The target is the chaperone modulatory protein CbpM from Rhodobacterales, possibly just one domain of it: MTVLYSETQLVRTIDRLTESQLTTFIQAEIITPVQTDSGPAFREIDVARLNLLCELSDEFDLNEDALGMIMSLVDQLHSARRDLRNIVTALKRENTDVQRRIASALLHKHDN

The starting design is a 75-residue minibinder: MSLSPEDELRIARRLILVALYEYRRVARDPERRERLRPAFKRFLKEALAALKAGDGERAREIAEDQGLRFIRENR

The predicted pose of the binder on its target:
């Protein structure tokens, strides 16, 4: 069910990515492969992360520290979306007043 | 109204990401990309440095003043 990519497949799929860059990102712990019996493998989300990393590296000449910070920001956004989804699921078992208060707080747009 | 330091950092992180994604949208046009890239590169490096220092208020100010302003000016 889950699609995994080898290093060779990643480099072939991502035009901007070289094996050297991939090794650098792994050594800097910006990308963490899944270890399998066939060696390191990568998930679909890693493809999206690598596309962004390559784009930013080429565009802005960012060092590994800056690239890591950006990926941390992106990861926090994905984590927040997951948390929101879990909270909404749990809230479906709560009364309407609790649901309204939480929804209102989450929709804040600096318009208070 | 005052925000906690944690809320300031959270807002700053979100604004930096929004600015980055807005730049990527505008920069699909090669002429805009070449014109905007030097200033956006500087903005991004300064904003990330502010985050590394833990200065979320400064990072938020940078994203609002430089990042989004550059993009709006090139609509």
């Amino acid at each position: 069910m889950t699609v995994l990519y080898s290093e060779t497949q990643l480099v072939r799929t991502i035009d901007r990515l070289t094996e050297s860059q991939l090794t650098t990102f792994i050594q800097a712990e910006i990308i963490t492969p899944v270890q399998t019996d066939s060696g390191p493998a990568f998930r679909e989300i890693d493809v999206a992360r690598l596309n962004l990393l390559c784009e930013l590296s080429d565009e802005f000449d960012l060092n590994e520290d800056a690239l890591g910070m950006i990926m941390s920001l992106v990861d926090q956004l994905h984590s927040a979306r997951r948390d929101l989804r879990n909270i909404v699921t749990a809230l479906k078992r709560e009364n309407t007043d609790v649901q309204r208060r939480i929804a209102s707080a989450l929709l804040h747009k600096h318009d208070n | 109204m005052s925000l906690s330091p944690e809320d300031e950092l959270r807002i700053a992180r979100r604004l930096i990401l929004v600015a980055l994604y807005e730049y990527r949208r505008v920069a699909r046009d090669p002429e805009r990309r070449e014109r905007l890239r030097p200033a956006f590169k500087r903005f991004l490096k300064e904003a990330l440095a502010a985050l590394k220092a833990g200065d979320g208020e400064r990072a938020r100010e940078i994203a609002e003043d430089q990042g989004l302003r550059f993009i709006r000016e090139n609509r």

The site is a mostly helical surface. Target residues L52, L56, F60, A66, M69, I70, L73, V74 and L77, together with L62 in a loop, form a hydrophobic patch bordered by the acidic E55, E59 and D65. The binder lays two helices across it, the first reaching the target's L52, L56 and L73 to L77, the second running from F60 to M69. All structures and binding changes here are a computational model's predictions, not experimental observations.

## Step 1: Positions 40 and 48

The first step is F40→E + L48→W, both on the binder's second helix. F40 rests on the target's F60, and L48 sits against its A66, M69 and I70. The pair is computed to be strongly unfavorable, and the model finds no convincing way to dock the variant. A carboxylate is a poor partner for a phenyl ring, and tryptophan may be too bulky for the leucine's niche. Either could be responsible, and the starting design remains the current lead.

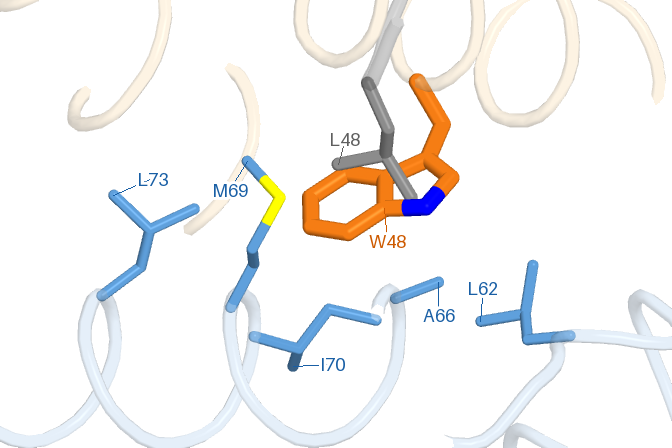
L48→W near target residues A66, M69 and I70, with the old side chain in gray, the new one in orange and the target's residues in blue. In every panel, a dashed line is a polar contact in that particular model; a bond that most other predictions lack is treated as absent in the text.

## Step 2: Positions 21, 40 and 45

Next comes Y21→F + F40→M + K45→H. On the first helix, Y21 only grazes the target's L52 and V74; on the second, F40 meets its F60 and K45 its L62. This variant is more likely to bind, by the model, and becomes the current lead.

F21 now settles on V74, M40 keeps the F60 contact, and H45 adds a hydrogen bond to the F60 backbone while still touching L62. The binder's L44 also reaches L62. Shedding a hydroxyl beside a nonpolar surface and gaining a backbone hydrogen bond could both help, but the credit cannot be divided.

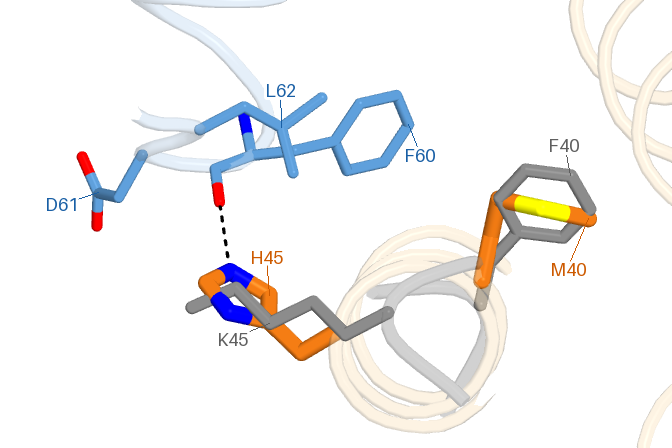
K45→H and F40→M beside target residues F60, D61 and L62.

## Step 3: Position 4

S4→T alters the binder's N-terminal loop, where the serine has no lasting contact with the target. Predicted binding is essentially unchanged. Threonine stays clear of the target too, so its extra methyl group has nothing to engage, and the change is not kept.

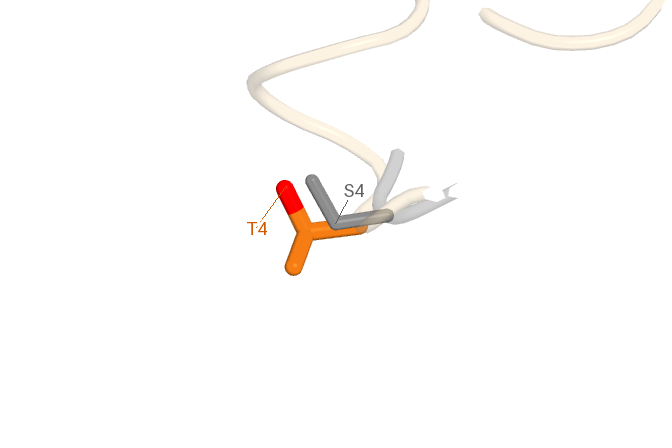
S4→T, with no target residue close enough to show.

## Step 4: Positions 13 and 40

R13→V + M40→V puts valine on each helix, replacing an arginine that lies on the target's L73 and a methionine that lies on its F60. The model makes this variant much less likely to bind, and it is dropped.

Both valines still touch those partners, but the binder's Y23 no longer packs against target E59, and its L44 loses target L62. Short, β-branched valine has less reach and is a poorer helix former, so the pair may shift how the helices sit.

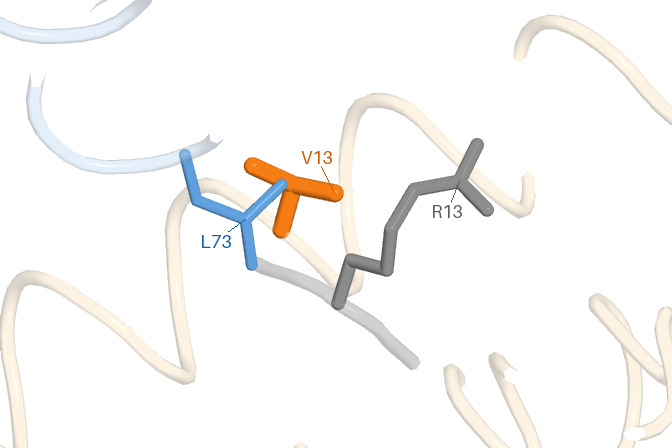
R13→V next to the target's L73.

## Step 5: Position 23

Y23→V changes a first-helix tyrosine that hydrogen-bonds to the target's E59 and lies against both E59 and F60. The change is computed to be unfavorable, and tyrosine stays. Valine loses E59 and only brushes F60, so it is probably too short to span the gap. Since ring and hydroxyl go together, this step cannot say which matters more.

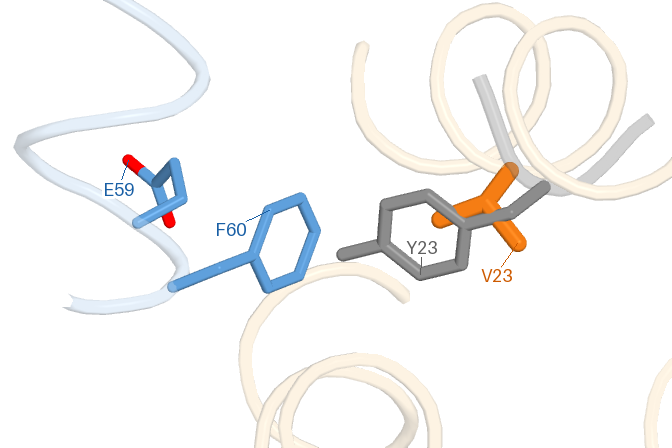
Y23→V facing target residues E59 and F60.

## Step 6: Positions 21, 40 and 44

In F21→M + M40→F + L44→W, the outgoing F21 touches the target's V74, M40 its F60, and L44 both F60 and L62. Binding becomes far less likely, by the model, with no reliable placement on the target, so the current lead stands. Phenylalanine at 40 was accommodated in the starting design, but adding tryptophan one turn away may overcrowd the space around F60. Losing the ring at 21 could also contribute.

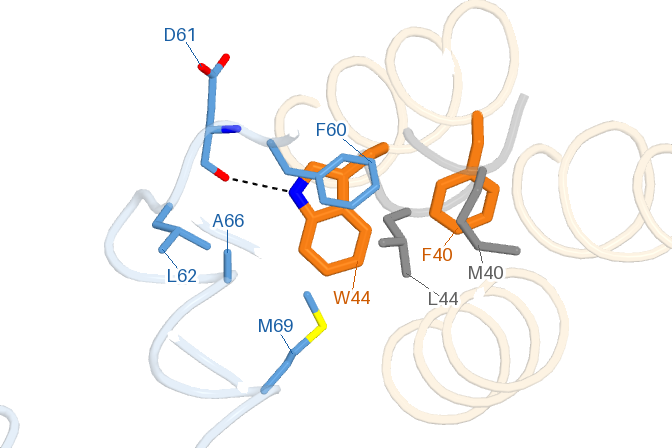
L44→W and M40→F near target residues F60 and L62.

## Step 7: Positions 21, 23 and 52

F21→Y + Y23→V + K52→T involves the binder's contact with target V74, its grip on E59 and F60, and the salt bridge from K52 to target D65. The combination is computed to be highly unfavorable and is discarded; the model cannot settle on a bound arrangement. Valine at 23 was already costly alone. Restoring the hydroxyl at 21 and removing the lysine's charge plausibly compound the loss.

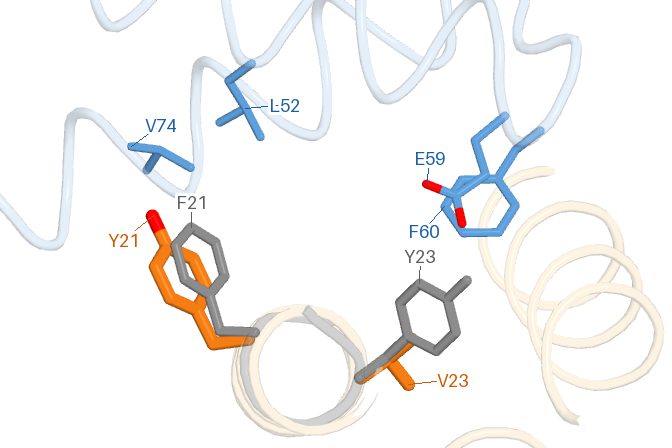
F21→Y and Y23→V, with the variant overlaid on the earlier design's pose, near target residues L52, E59, F60 and V74.

## Step 8: Position 11

I11→R falls on the first helix, at an isoleucine that does not consistently touch the target. By the model, the variant is more likely to bind, and it takes over as the current lead. The arginine makes no persistent contact either, so the interface offers no direct explanation. Extra positive charge may complement the acidic target at a distance, or arginine may simply suit the helix better.

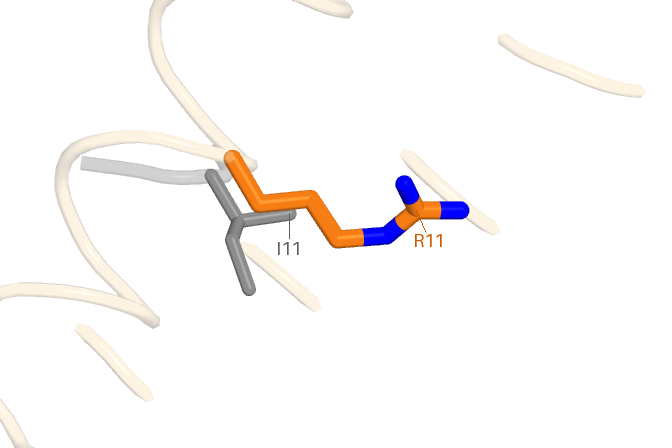
I11→R, with no target residue within drawing range.

## Step 9: Position 2

S2→P replaces a serine in the N-terminal loop that stays off the target. The computed effect is neutral, and serine is retained. Proline also makes no regular contact, and its rigid backbone probably matters little so near the end of the chain.

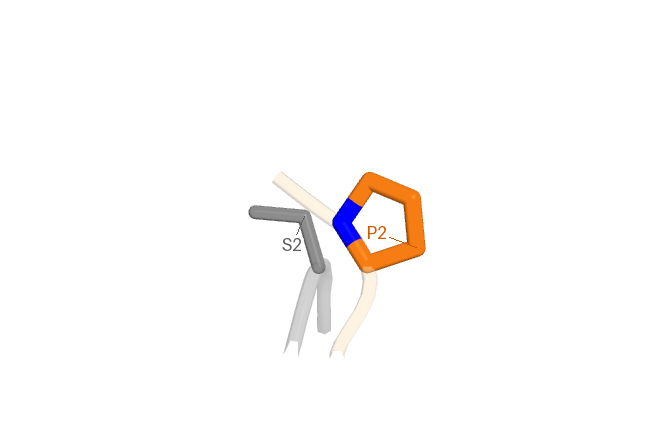
S2→P, without any target residue nearby.

## Step 10: Position 75

R75→P changes the binder's last residue, a loop arginine with no stable partner on the target. The variant is about as likely to bind as the current lead, by the model, and is not adopted. Proline finds no partner either. The lost charge costs nothing evident, which cautions against explaining step 8 by net charge alone.

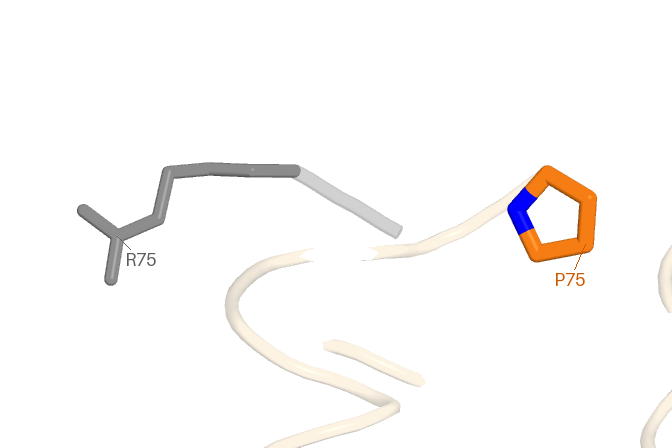
R75→P, with the old binder overlaid on the new pose and no target residue near enough to appear.

## Step 11: Positions 13, 20 and 44

R13→Y + L20→Q + L44→R spans both helices. R13 leans on the target's L73, L20 on its L56, and L44 on its F60 and L62. Together the changes are computed to be very unfavorable, leaving no trustworthy model of the complex, and none is kept. The likeliest cause is the exchange of two central leucines for an amide and a charged group, both costly to bury against hydrocarbon. The tyrosine's own effect is unknown.

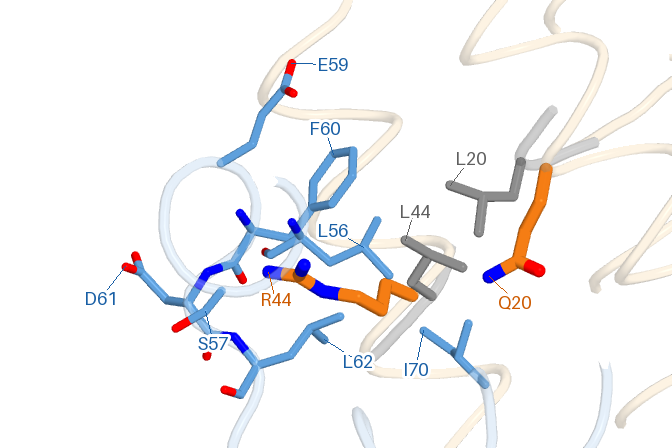
L44→R and L20→Q, with the variant superimposed on the earlier design's pose, near target residues L56, F60 and L62.

## Step 12: Positions 13 and 22

Both changes in R13→Q + E22→R lie on the first helix, where R13 contacts the target's L73 and E22 has no consistent partner. The pair is computed to be favorable and is carried into the current lead.

Q13 keeps the L73 contact, presumably through its methylene groups, while R22 stays off the target. Removing an acid from a binder that faces an acidic site may help, but the contacts do not account for the gain, and neither change is tested alone.

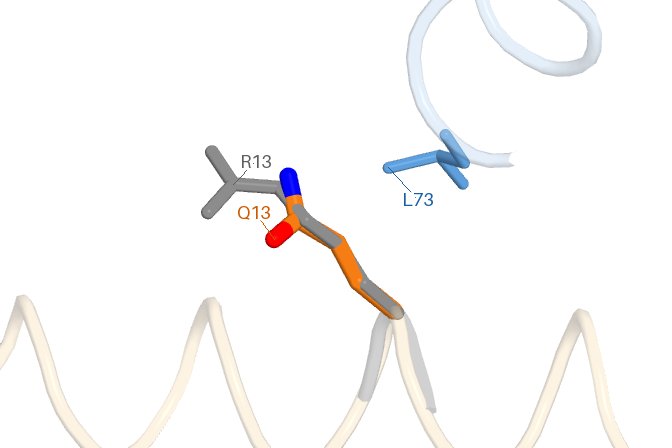
R13→Q alongside the target's L73.

## Step 13: Positions 20, 21 and 51

L20→Q + F21→T + L51→K replaces residues that cover the target's L56, rest on its V74 and skim its M69, respectively. The result is far less likely to bind, by the model, which gives it no well-defined position on the target. Making these side chains polar probably leaves too little nonpolar surface to match the patch. Glutamine at 20 recurs from step 11, again in company, so it is only a suspect. The current lead is unchanged.

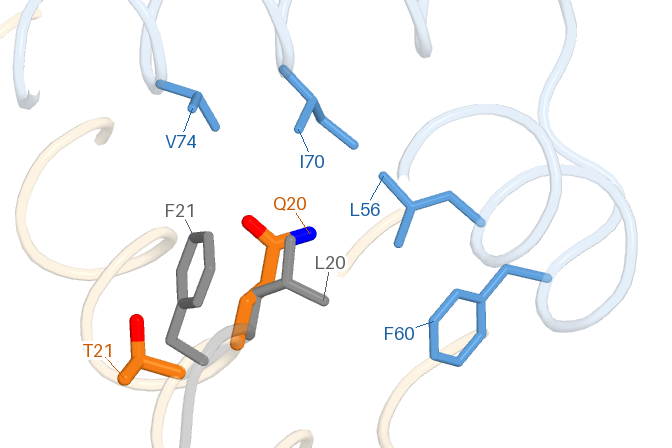
L20→Q and F21→T, with the variant placed on the earlier design's pose, near target residues L56 and V74.

## Step 14: Positions 44, 45 and 52

L44→V + H45→K + K52→A runs along the second helix. In the current lead, L44 touches the target's F60, H45 bonds to the F60 backbone and touches L62, and K52 pairs with D65 while lying on M69. This set is computed to be unfavorable and is left behind.

V44 reaches F60 and L62, and K45 keeps L62, but the histidine's hydrogen bond and the D65 salt bridge vanish, and A52 hardly meets M69. Elsewhere, the binder's R37 trades packing on target F60 for a hydrogen bond to the E59 backbone, while its L20 gains F60 and its L51 gains M69. These adjustments apparently fail to repay the lost polar interactions.

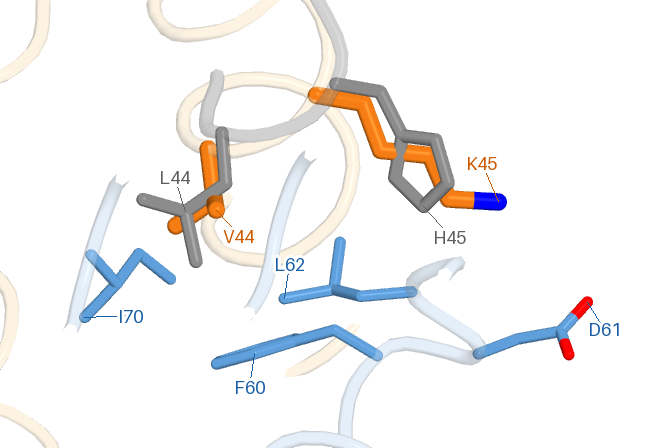
H45→K and L44→V around target residues F60 and L62.

## Step 15: Position 23

Y23→F removes just the hydroxyl from the tyrosine that bonds to the target's E59 and lies against E59 and F60. The model sees no appreciable difference in binding, and the current lead keeps tyrosine.

F23 holds on to F60 but lets go of E59, which now packs against the binder's R33 and forms a salt bridge with its R37. Read alongside step 5, this suggests that the ring matters most and that nearby arginines can cover for the hydroxyl.

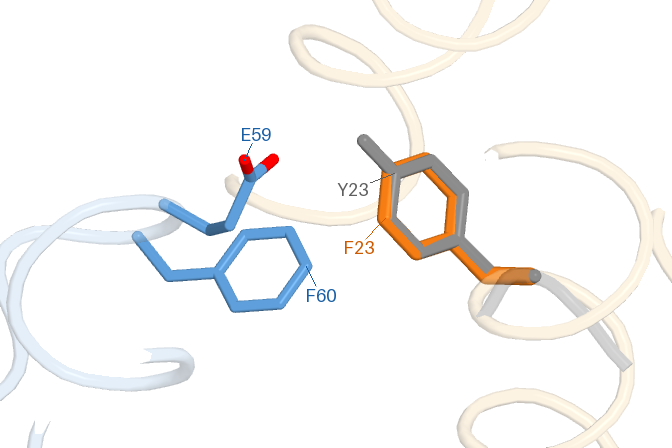
Y23→F opposite target residues E59 and F60.

## Step 16: Positions 41 and 48

K41→R + L48→E changes two second-helix residues, the lysine lying along the target's F60 and the leucine nestled among its A66, M69 and I70. The variant is much less likely to bind, by the model, and is not taken forward.

R41 preserves the F60 contact. E48 still touches A66 and M69 but loses I70 and presses against the negatively charged D65, while the binder's L51 moves onto M69. Charge repulsion and a carboxylate in a hydrophobic niche make E48 the likelier cause, though it is not tested separately.

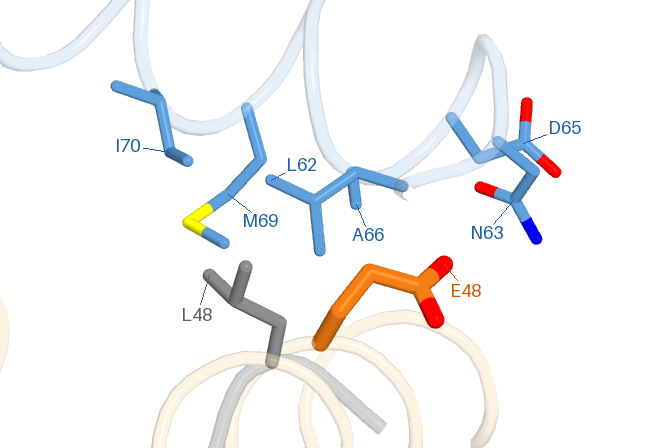
L48→E among target residues D65, A66, M69 and I70.

## The resulting design

The best design overall is the one from step 12: MSLSPEDELRRAQRLILVALFRYRRVARDPERRERLRPAMKRFLHEALAALKAGDGERAREIAEDQGLRFIRENR

It carries I11→R + R13→Q + Y21→F + E22→R + F40→M + K45→H. By the model, it is far more likely to bind than the starting design, and its interface is predicted with confidence.

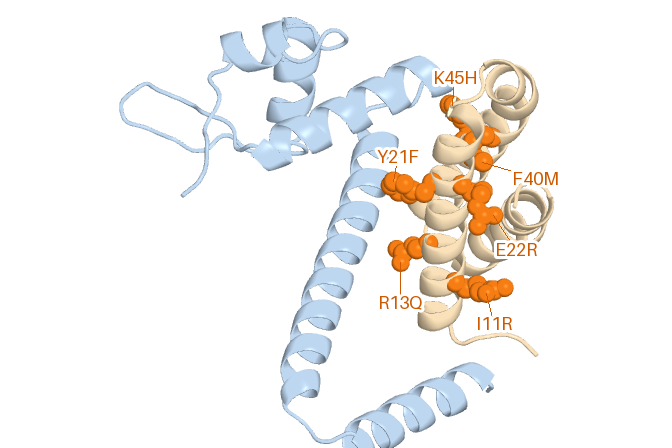
The whole final complex, with the target in pale blue, the binder in pale orange and side chains that differ from the start as orange spheres.

## What this target wants

The predictions favor a hydrophobic center. On the binder's first helix, L17 covers the target's L73, V74 and L77, L20 covers L56, and F21 covers V74. On the second, M40 and L44 meet the target's F60, and L48 fits against A66, M69 and I70. Position 23 appears to need an aromatic ring on F60, with tyrosine and phenylalanine serving about equally.

Around that center, the favored design uses long or polar side chains. Its R24, R33 and K52 pair with the target's E55, E59 and D65, respectively. Its H45 bonds to the target's F60 backbone, R37 and K41 lie along F60, and Q13 rests on L73. Arginines at binder positions 11 and 22 accompany predicted gains without steady contact, while the changes tried near the chain ends make little difference.

The predictions argue against valine at binder position 23. With less certainty, because these changes come in groups, they also disfavor polar or charged residues at 20, 21, 40, 44 and 48, tryptophan at 44 or 48, valines at 13 and 40, and giving up H45 and K52. An acid at 48, beside the target's D65, looks especially unsuitable.